The starting design is a nanobody modelled against a bacterial HicB family antitoxin from a type II toxin-antitoxin system. Its CDR2 lies across the target's strands, while CDR3 pairs with a strand edge and reaches a neighbouring helix. All structures and binding effects described here come from computation, not from experiment.

Target sequence: MKYEKFLVVIEKGPKNFCAYSPDLPGVFTTGKTREETERNMLEALQLHVDGMKADGDKIPRPESSALTMMVEVPTKTEAKKRLEKDKVKPNSWPKLSSRALTSR

Starting nanobody: QVQLVESGGGLAQAGGSLRLSCAASGRTDSIDIMAWFRQPPGKEREFVAAGLWSFGITYYADSVKGRFTISRDNAKNTVYLQMNSLKPEDTAVYYCAAGTGGAGRILELYDYWGQGTQVTVSS

In silico complex, binder last:
């Protein structure tokens, strides 16, 4: 029995949750709870992979990973003091890109 | 208890445009995902586009990407498919579909389907 791991991202919305995978864009689900959303996503992933295999398509290599990082959130005053002591201008820091899951 | 009604199909020439509409009625508060599928003559129903706007997700089949746009009006109950740069290969019956818990390109997960609207693209 061969298995493949795909990264699943779960997002909470105002009324429900959604799940999607950066490794398989086009598989996404929703659910009323996190647990329901996870179950729906597993089902959707399995059906998608089954369909790909039946069609003779290559299963994409899962290349995504995730981690969490702790970053201190200072007060406005603390942040300004830190930036003054370092003498590094804030606008010289790299901007983080924003990203939404869309088809490509 | 959801009804989907497509409209806007018809005859177009290659390179032309059509705009399909799908109006949802009934108990629409449970619908999270809406999609378009199509069935070309003599072929199986295939995925075209899907949207989950509350999370900013849209997805397109490769064959229509860049030419077709799925969108929703202000009232959430009507979904559109803007079809530009039409090709004869786009000839098919187009179906609107809606899902309540899981979907995307996987047609078995859609709970509700419209009756279909014919699109014919002549060369």
């Amino acid at each position: 029995m061969k298995y493949e791991k795909f990264l699943v991202v779960i997002e909470k919305g105002p009324k429900n949750f959604c799940a999607y995978s950066p490794d398989l864009p086009g598989v996404f689900t929703t659910g009323k709870t996190r647990e329901e959303t996870e179950r729906n996503m597993l089902e959707a992933l399995q059906l998608h992979v089954d369909g790909m295999k039946a069609d003779g398509d290559k299963i994409p290599r899962p290349e995504s990973s995730a981690l969490t990082m702790m970053v201190e959130v200072p007060t406005k005053t603390e942040a300004k003091k830190r930036l003054e002591k370092d003498k590094v201008k804030p606008n010289s820091w790299p901007k983080l890109s924003s990203r939404a899951l869309t088809s490509r | 208890q959801v009804q989907l009604v497509e409209s806007g199909g018809g005859l177009a020439q290659a390179g032309g445009s059509l705009r399909l509409s799908c109006a949802a009625s009934g108990r629409t508060d449970s619908i999270d995902i809406m999609a378009w599928f199509r069935q070309p003559p003599g072929k199986e129903r295939e995925f075209v586009a899907a949207g989950l706007w509350s999370f900013g997700i849209t997805y397109y089949a490769d064959s229509v990407k860049g030419r077709f746009t799925i969108s929703r009006d202000n009232a959430k109950n009507t979904v559109y498919l803007q079809m530009n740069s039409l090709k004869p290969e786009d000839t098919a019956v187009y179906y609107c579909a809606a899902g309540t818990g899981g979907a995307g390109r996987i047609l078995e997960l859609y709970d509700y389907w419209g009756q279909g609207t014919q699109v014919t693209v002549s060369s």

Numbering is sequential along each chain and follows no antibody scheme. In CDR2, Leu52, Phe55 and Ile57 cover a target surface that includes Cys18, Tyr20 and Phe28. In CDR3, Gly101 and Ala103 form backbone hydrogen bonds with target Thr30 and Phe28, and Ile106 rests against the helix. Each step mutates the template, meaning the best design so far. Mutated residues always belong to the binder, and the partners named for them belong to the target.

Step 1 introduces Ile57 to Lys and Ile106 to Gln, whose predicted consequence is that binding improves. In CDR2, Ile57 lay against Tyr20 and Phe28; lysine keeps Tyr20, adds Cys18 and forms a salt bridge with Glu11. Its hydrocarbon stem and charged tip plausibly suit a hydrophobic patch bordered by an acid. In CDR3, Gln106 retains Leu47 but gives up Ala44 and His48. The pose also shifts, bringing framework Phe47 onto target Phe28, so neither mutation can take sole credit. This variant becomes the template.

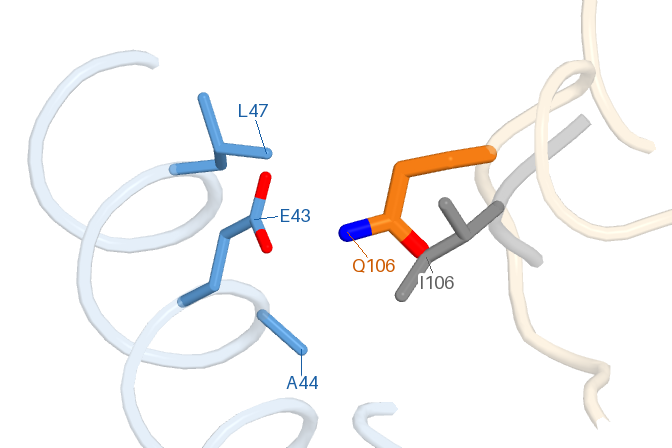
Ile106 to Gln near target Glu43, Ala44 and Leu47, with the old binder laid onto the new pose, the old side chain gray, the new one orange and target residues blue. Here and below, any dashes link polar atoms that lie close in one sampled model; the text follows the consensus of the predictions, so the two can differ.

In step 2, introducing Asp29 to Leu and Tyr59 to Asp is expected to lower binding. Position 29 in CDR1 loses its backbone hydrogen bond with Lys15, and position 59 trades Phe28 for Gly26. As the pose shifts, binder Phe47 and Ala50 also leave target Phe28. A short, charged side chain is probably a poor substitute for a ring beside this aromatic residue. The template is unchanged.

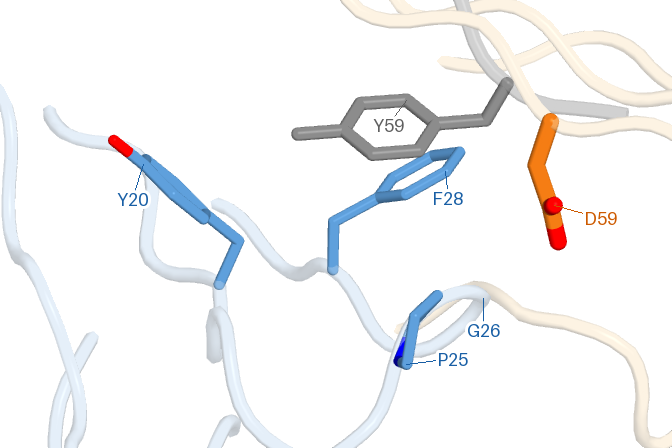
Tyr59 to Asp, with target Tyr20, Pro25, Gly26 and Phe28.

In step 3, with Leu52 to Trp and Gly101 to Glu, predicted affinity decreases sharply. Leu52 sat against Phe28 and Thr30, and the Gly101 backbone bonded to Thr30. The variant cannot be placed reliably on the target, so its contacts are unknown. Tryptophan may be too bulky for this central position, although the glutamate could also be responsible. Both are discarded.

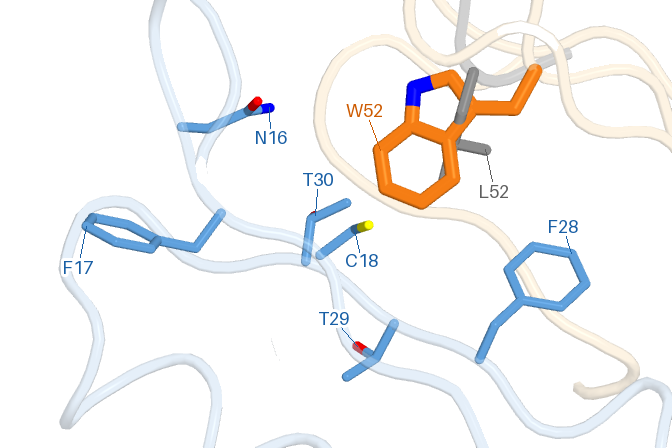
Leu52 to Trp, with target Cys18, Phe28 and Thr30 among the residues drawn.

Step 4 makes Ile33 to Thr and Ser54 to Asp, and all told the variant is predicted to bind more strongly. Thr33 only grazes Thr30, which isoleucine contacted more fully, while Asp54 stays against Pro14 as serine did. The gains appear elsewhere: binder Asp32 meets target Asn16, Ala103 settles against target Thr30, and Gly101 pairs backbones with target Lys32. Aspartate may suit the loop carrying target Lys15, but the mutated residues' own contacts do not explain the result. This variant is the new template.

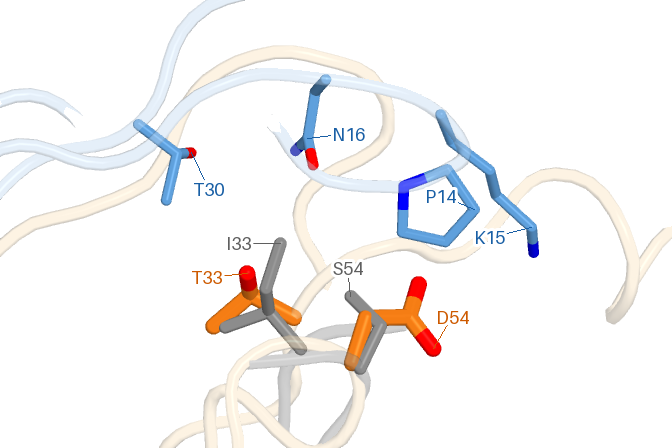
Ser54 to Asp and Ile33 to Thr, with target Pro14, Lys15, Asn16 and Thr30.

Following Thr33 to Ile, Gly99 to Asn, Gly104 to Ser and Gln106 to Arg in step 5, the target is expected to be bound far worse than by the template. Ile33 contacts Phe28 and Thr30, but Arg106 merely skims Glu43 and Leu47. Asn99 finds no lasting partner, and Ser104 remains marginal. The backbone bond from binder Gly101 to target Lys32 disappears, suggesting that replacing the glycines may disturb CDR3. The template stands.

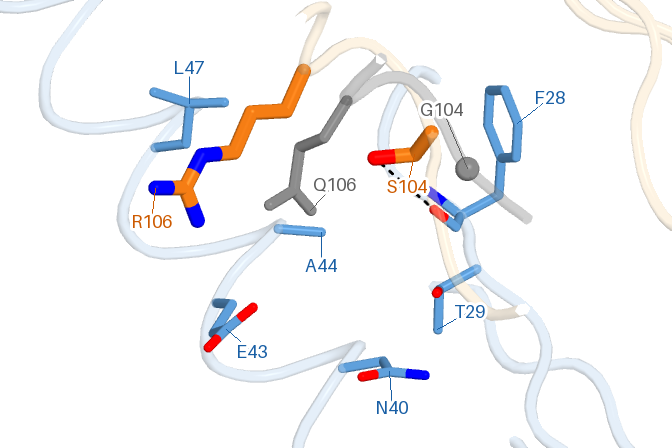
Gln106 to Arg and Gly104 to Ser, with target Phe28, Thr29, Glu43 and Leu47.

The step 6 variant, with Lys57 to Phe, Tyr59 to Asn, Ala103 to Asn and Arg105 to Thr, binds far worse in the prediction. No dependable pose emerges. Phenylalanine cannot reproduce the salt bridge to Glu11, and the Tyr59 ring beside Phe28 is gone. Ala103 had bonded to Thr29 and Thr30, and Arg105 to the Gly26 backbone. With so much altered, no single cause can be assigned, and nothing is carried forward.

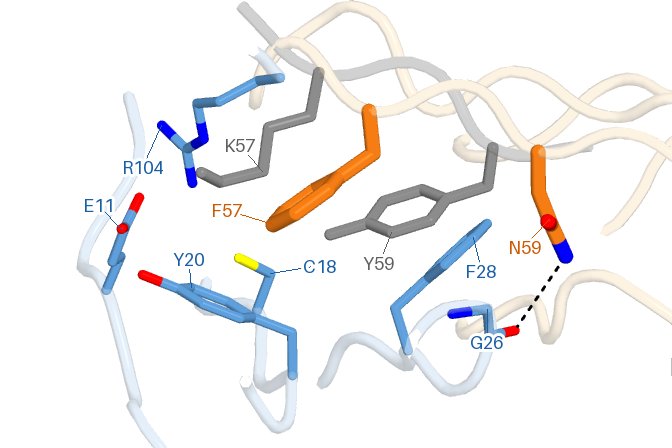
Lys57 to Phe and Tyr59 to Asn, with target Glu11, Tyr20, Gly26 and Phe28.

Step 7 combines Asp54 to Trp, Phe55 to Leu, Tyr59 to Arg and Gly104 to Phe, and computed binding worsens greatly. The placement is again uncertain. In the template, Phe55 spans Glu11 to Gly13 and Asn16 to Cys18, a surface that leucine probably covers less well. Losing the ring at 59, or adding bulk at 54 beside Pro14 and at 104 beside Phe28, could also contribute. The set is dropped.

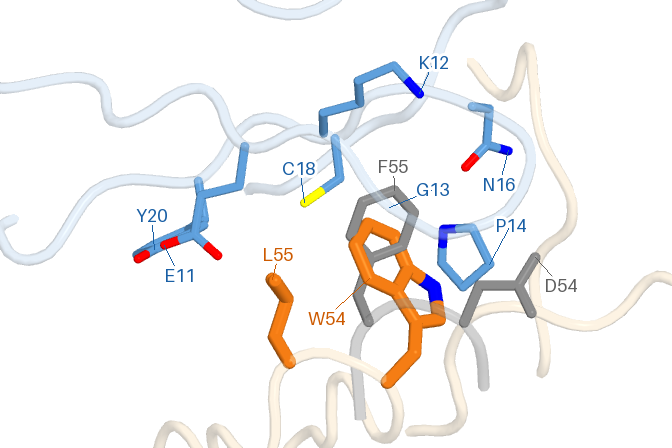
Phe55 to Leu and Asp54 to Trp, with target Glu11, Gly13, Pro14, Asn16 and Cys18.

In step 8, introducing Tyr59 to Phe and Ala103 to Ser is predicted to leave binding about intact. Phe59 keeps Gly26 and Phe28 and adds Tyr20, so the tyrosine hydroxyl seems dispensable. Ser103 preserves the backbone bonds and adds a hydrogen bond to Thr30. Losses elsewhere, including the bond between binder Gly101 and target Lys32, may offset these gains. The template is retained.

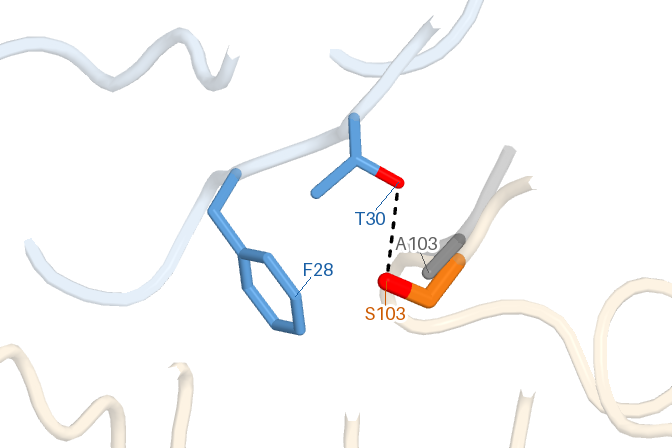
Ala103 to Ser, with target Phe28 and Thr30.

In step 9, with Phe55 to Ile and Gln106 to Val, modelled affinity decreases. Ile55 reaches Glu11, Cys18 and Tyr20 but abandons Lys12, Gly13, Asn16 and Phe17, while Val106 keeps the Leu47 contact. Binder Leu52 also loses target Thr30. The likelier cause is position 55, where a branched side chain lacks the breadth of a flat ring. Neither mutation is kept.

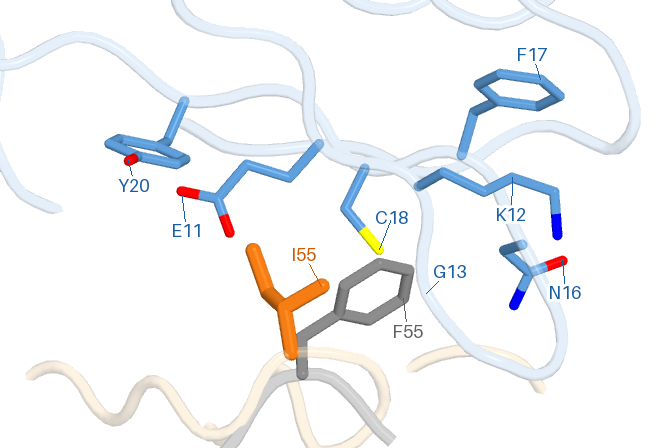
Phe55 to Ile, with target Glu11 to Gly13, Asn16 to Cys18, and Tyr20.

Step 10 makes Asp54 to Ser and Thr100 to Arg, and all told the variant is predicted to bind much more weakly. Ser54 still meets Pro14, and Arg100, like threonine, only brushes Lys32. Binder Asp32 and Ala103 lose side-chain contacts gained in step 4. These changes hardly account for so large a drop, though added positive charge near target lysines may be unfavorable. The template stays.

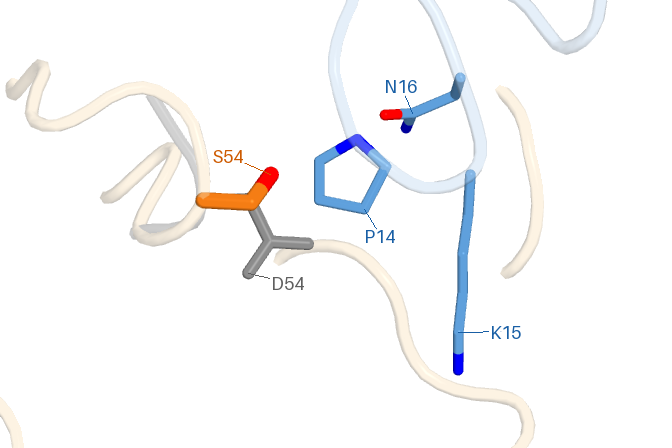
Asp54 to Ser, with target Pro14, Lys15 and Asn16.

Following Asp54 to Gly, Phe55 to Pro, Gly102 to Phe and Leu109 to Ile in step 11, the target is expected to be bound far worse. The model yields no trustworthy arrangement. Glycine and proline remove the side chains that met Pro14 and the surface around Cys18, and may reshape the CDR2 turn. Phe102 adds bulk where glycine passed close to Thr30 and Gly31, whereas Leu109 was only peripheral. All are discarded.

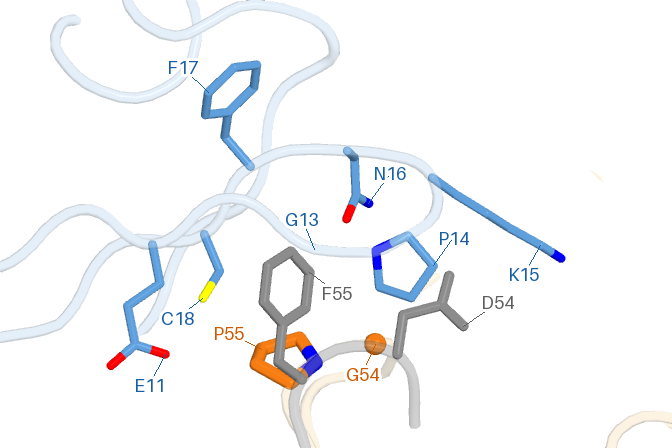
Phe55 to Pro and Asp54 to Gly, with target Glu11, Gly13, Pro14, Asn16 and Cys18.

The step 12 variant, with Asp29 to Ser, Asp54 to Lys, Gly102 to Gln and Leu109 to Asp, is also predicted to bind far worse. Ser29, Lys54 and Asp109 have no persistent partners, so the contact with Pro14 is lost, and Gln102 only glances off Thr29, Thr30 and Asn40. Binder Gly101 loses its bond to target Lys32. Removing acids and adding a lysine on the side facing target Lys15 may be costly. The template is unchanged.

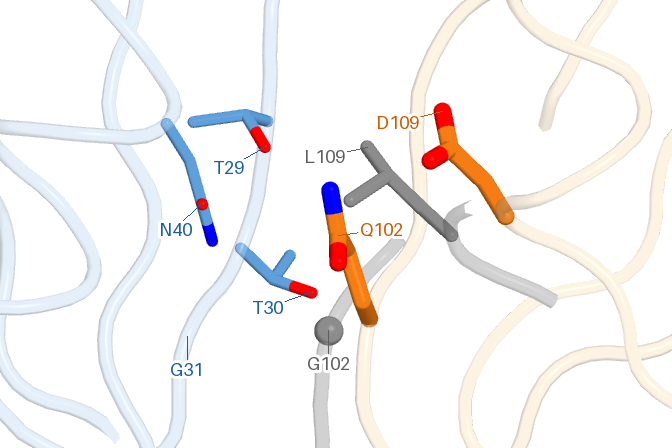
Gly102 to Gln and Leu109 to Asp, with target Thr29, Thr30, Gly31 and Asn40.

Step 13 brings Ala50 to Leu and Gln106 to Trp, and predicted binding worsens markedly. Leu50 contacts Phe28 as alanine did, while Trp106 leaves Leu47 to lie against His48 and Gly51, hydrogen bonding to the histidine. Binder Phe47 loses target Phe28, and Lys57 loses target Cys18. The larger side chains may push the binder off its seat on the strands. Neither is retained.

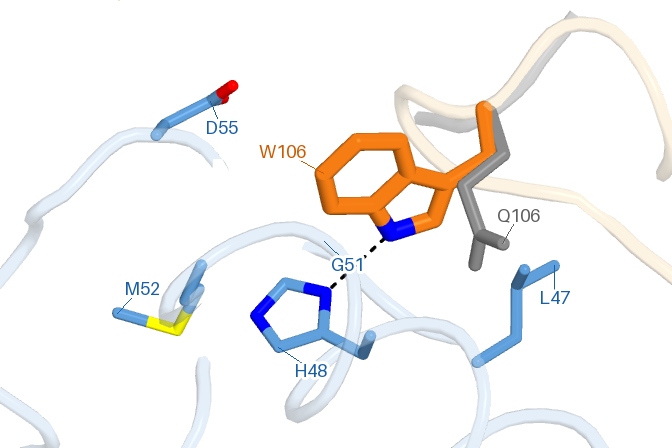
Gln106 to Trp, with the old binder laid onto the new pose, near target Leu47, His48 and Gly51.

In step 14, introducing Phe55 to Leu and Tyr59 to Thr is expected to lower binding severely. The complex has no reliable geometry. The mutations remove the ring spanning Glu11 to Cys18 and the ring beside Gly26 and Phe28. This suggests that smaller side chains cannot do the work of these aromatics, without separating their contributions. The template stands.

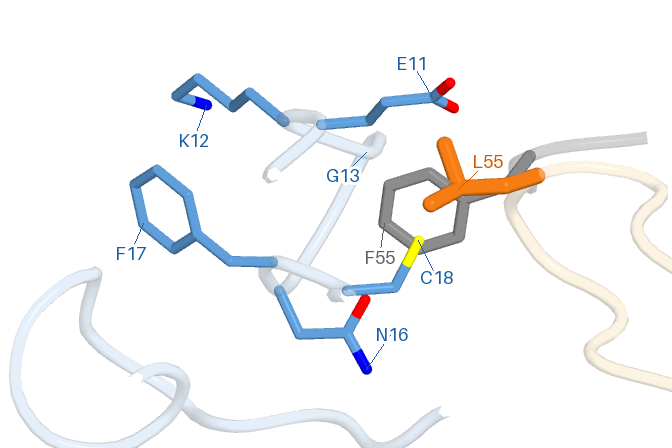
Phe55 to Leu, with target Glu11 to Gly13 and Asn16 to Cys18.

In step 15, with Asp54 to Asn and Lys57 to Ile, computed affinity decreases steeply. Asn54 keeps Pro14 and gains a hydrogen bond to Asn16. Ile57, however, scarcely reaches Glu11, forfeiting the salt bridge and the contacts with Cys18 and Tyr20. The contacts gained in step 4 also vanish. Losing a polar partner for Glu11 is a plausible cause, as is losing the charge at 54. Both mutations are dropped.

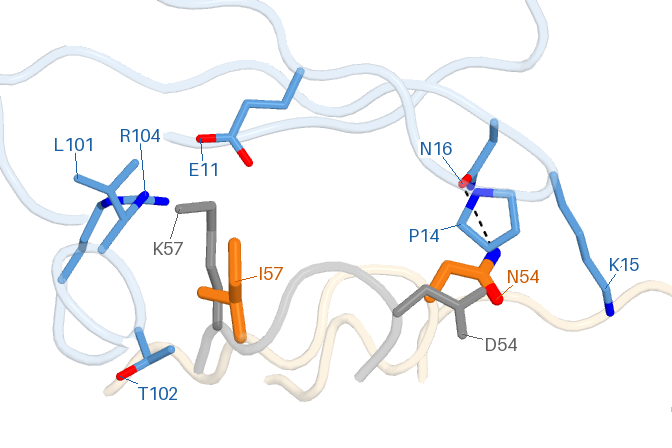
Lys57 to Ile and Asp54 to Asn, with target Glu11, Pro14, Lys15 and Asn16.

Step 16 makes Lys57 to His, Tyr59 to Phe, Gly101 to Asn and Leu109 to Lys, and all told the variant is predicted to bind more strongly. His57 replaces the salt bridge with a hydrogen bond to Glu11 and rests against Glu11 and Tyr20, so a polar ring appears to serve here. Phe59 adds Tyr20 to its contacts. Asn101 hydrogen bonds to Lys32 in place of the backbone pairing, and Lys109 stays peripheral near Asn40. Since Phe59 also featured in the neutral step 8, the other mutations probably contribute. The whole set enters the template.

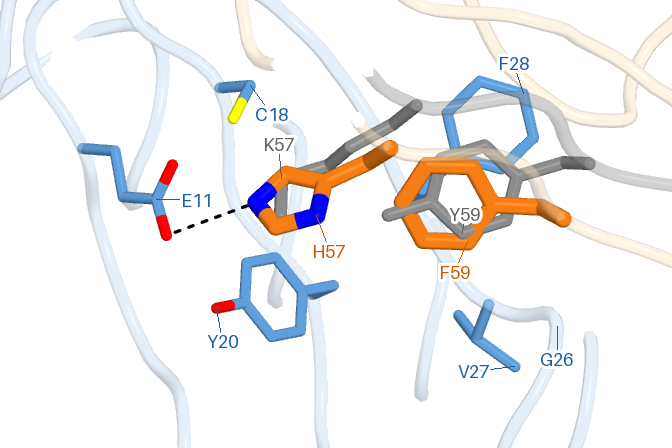
Lys57 to His and Tyr59 to Phe, with target Glu11, Tyr20, Gly26 and Phe28.

Following Phe55 to Ser and Gly104 to Tyr in step 17, the target is expected to be bound far worse than by the template. Ser55 keeps only faint contact with Glu11 and Cys18. Tyr104 goes well beyond glycine, meeting Val27, Phe28, Ala44 and Leu47 and hydrogen bonding to His48, but binder Ala103 loses its backbone pairing with target Thr30. The new contacts apparently cannot compensate for the lost ring and weakened pairing. The template is kept.

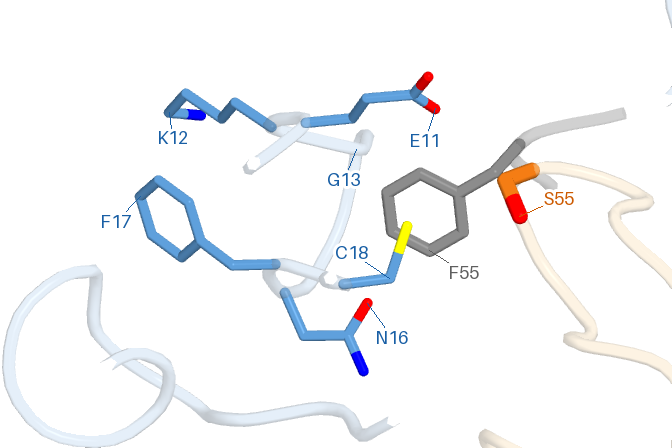
Phe55 to Ser, with target Glu11 to Gly13 and Asn16 to Cys18.

The step 18 variant, with Arg105 to Glu and Tyr110 to Leu, binds far worse in the prediction. Arg105 bonded to the Gly26 backbone and lay against Gly26 and Phe28; glutamate instead hydrogen bonds to His48. Leu110 loses the tyrosine's light touch on Phe28. Arginine's long stem and hydrogen-donating tip probably suit this site in a way that an acid cannot. Neither mutation is adopted.

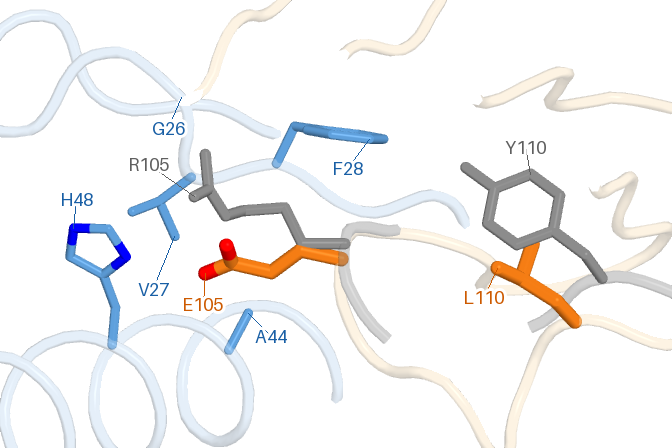
Arg105 to Glu and Tyr110 to Leu, with target Gly26, Phe28 and His48.

The best design overall is that of step 16, which carries Thr33, Asp54, His57, Phe59, Asn101, Gln106 and Lys109 as its differences from the start. It is predicted to bind far better than the starting nanobody, with moderate confidence in the modelled interface.

Final nanobody: QVQLVESGGGLAQAGGSLRLSCAASGRTDSIDTMAWFRQPPGKEREFVAAGLWDFGHTFYADSVKGRFTISRDNAKNTVYLQMNSLKPEDTAVYYCAAGTNGAGRQLEKYDYWGQGTQVTVSS

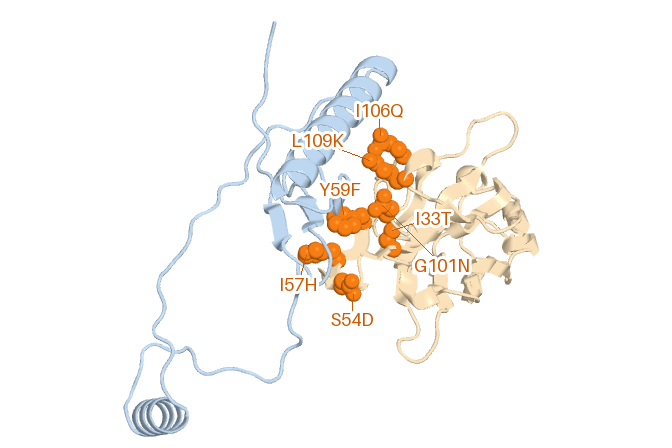
The whole final complex, with the target pale blue, the binder pale orange and side chains that differ from the start as orange spheres.

The predictions favor a binder that covers the target's strands with aromatic and hydrophobic side chains and meets their edges with polar ones. Since mutations always came in groups, each preference is an inference. Binder Phe55 should span the surface from target Glu11 to Cys18, while Phe47, Ala50, Leu52 and a phenylalanine or tyrosine at 59 surround target Phe28. Position 57 favors histidine or lysine, which can bond to target Glu11 while lying against Tyr20, and position 54 favors aspartate beside target Pro14. Binder Asp32 supplies a salt bridge to target Lys15.

In CDR3, the predictions favor a small residue at 103 for backbone bonding with target Thr29 and Thr30, and arginine at 105 for target Gly26 and Phe28. Asn101 suits target Lys32, and Gln106 suits target Leu47. They weigh against removing the rings at 55 and 59, placing a purely hydrophobic residue at 57, enlarging 50 or 52, and replacing the glycines at 102 and 104. New bonds to target His48 are not predicted to repay a loosened hold on the strands.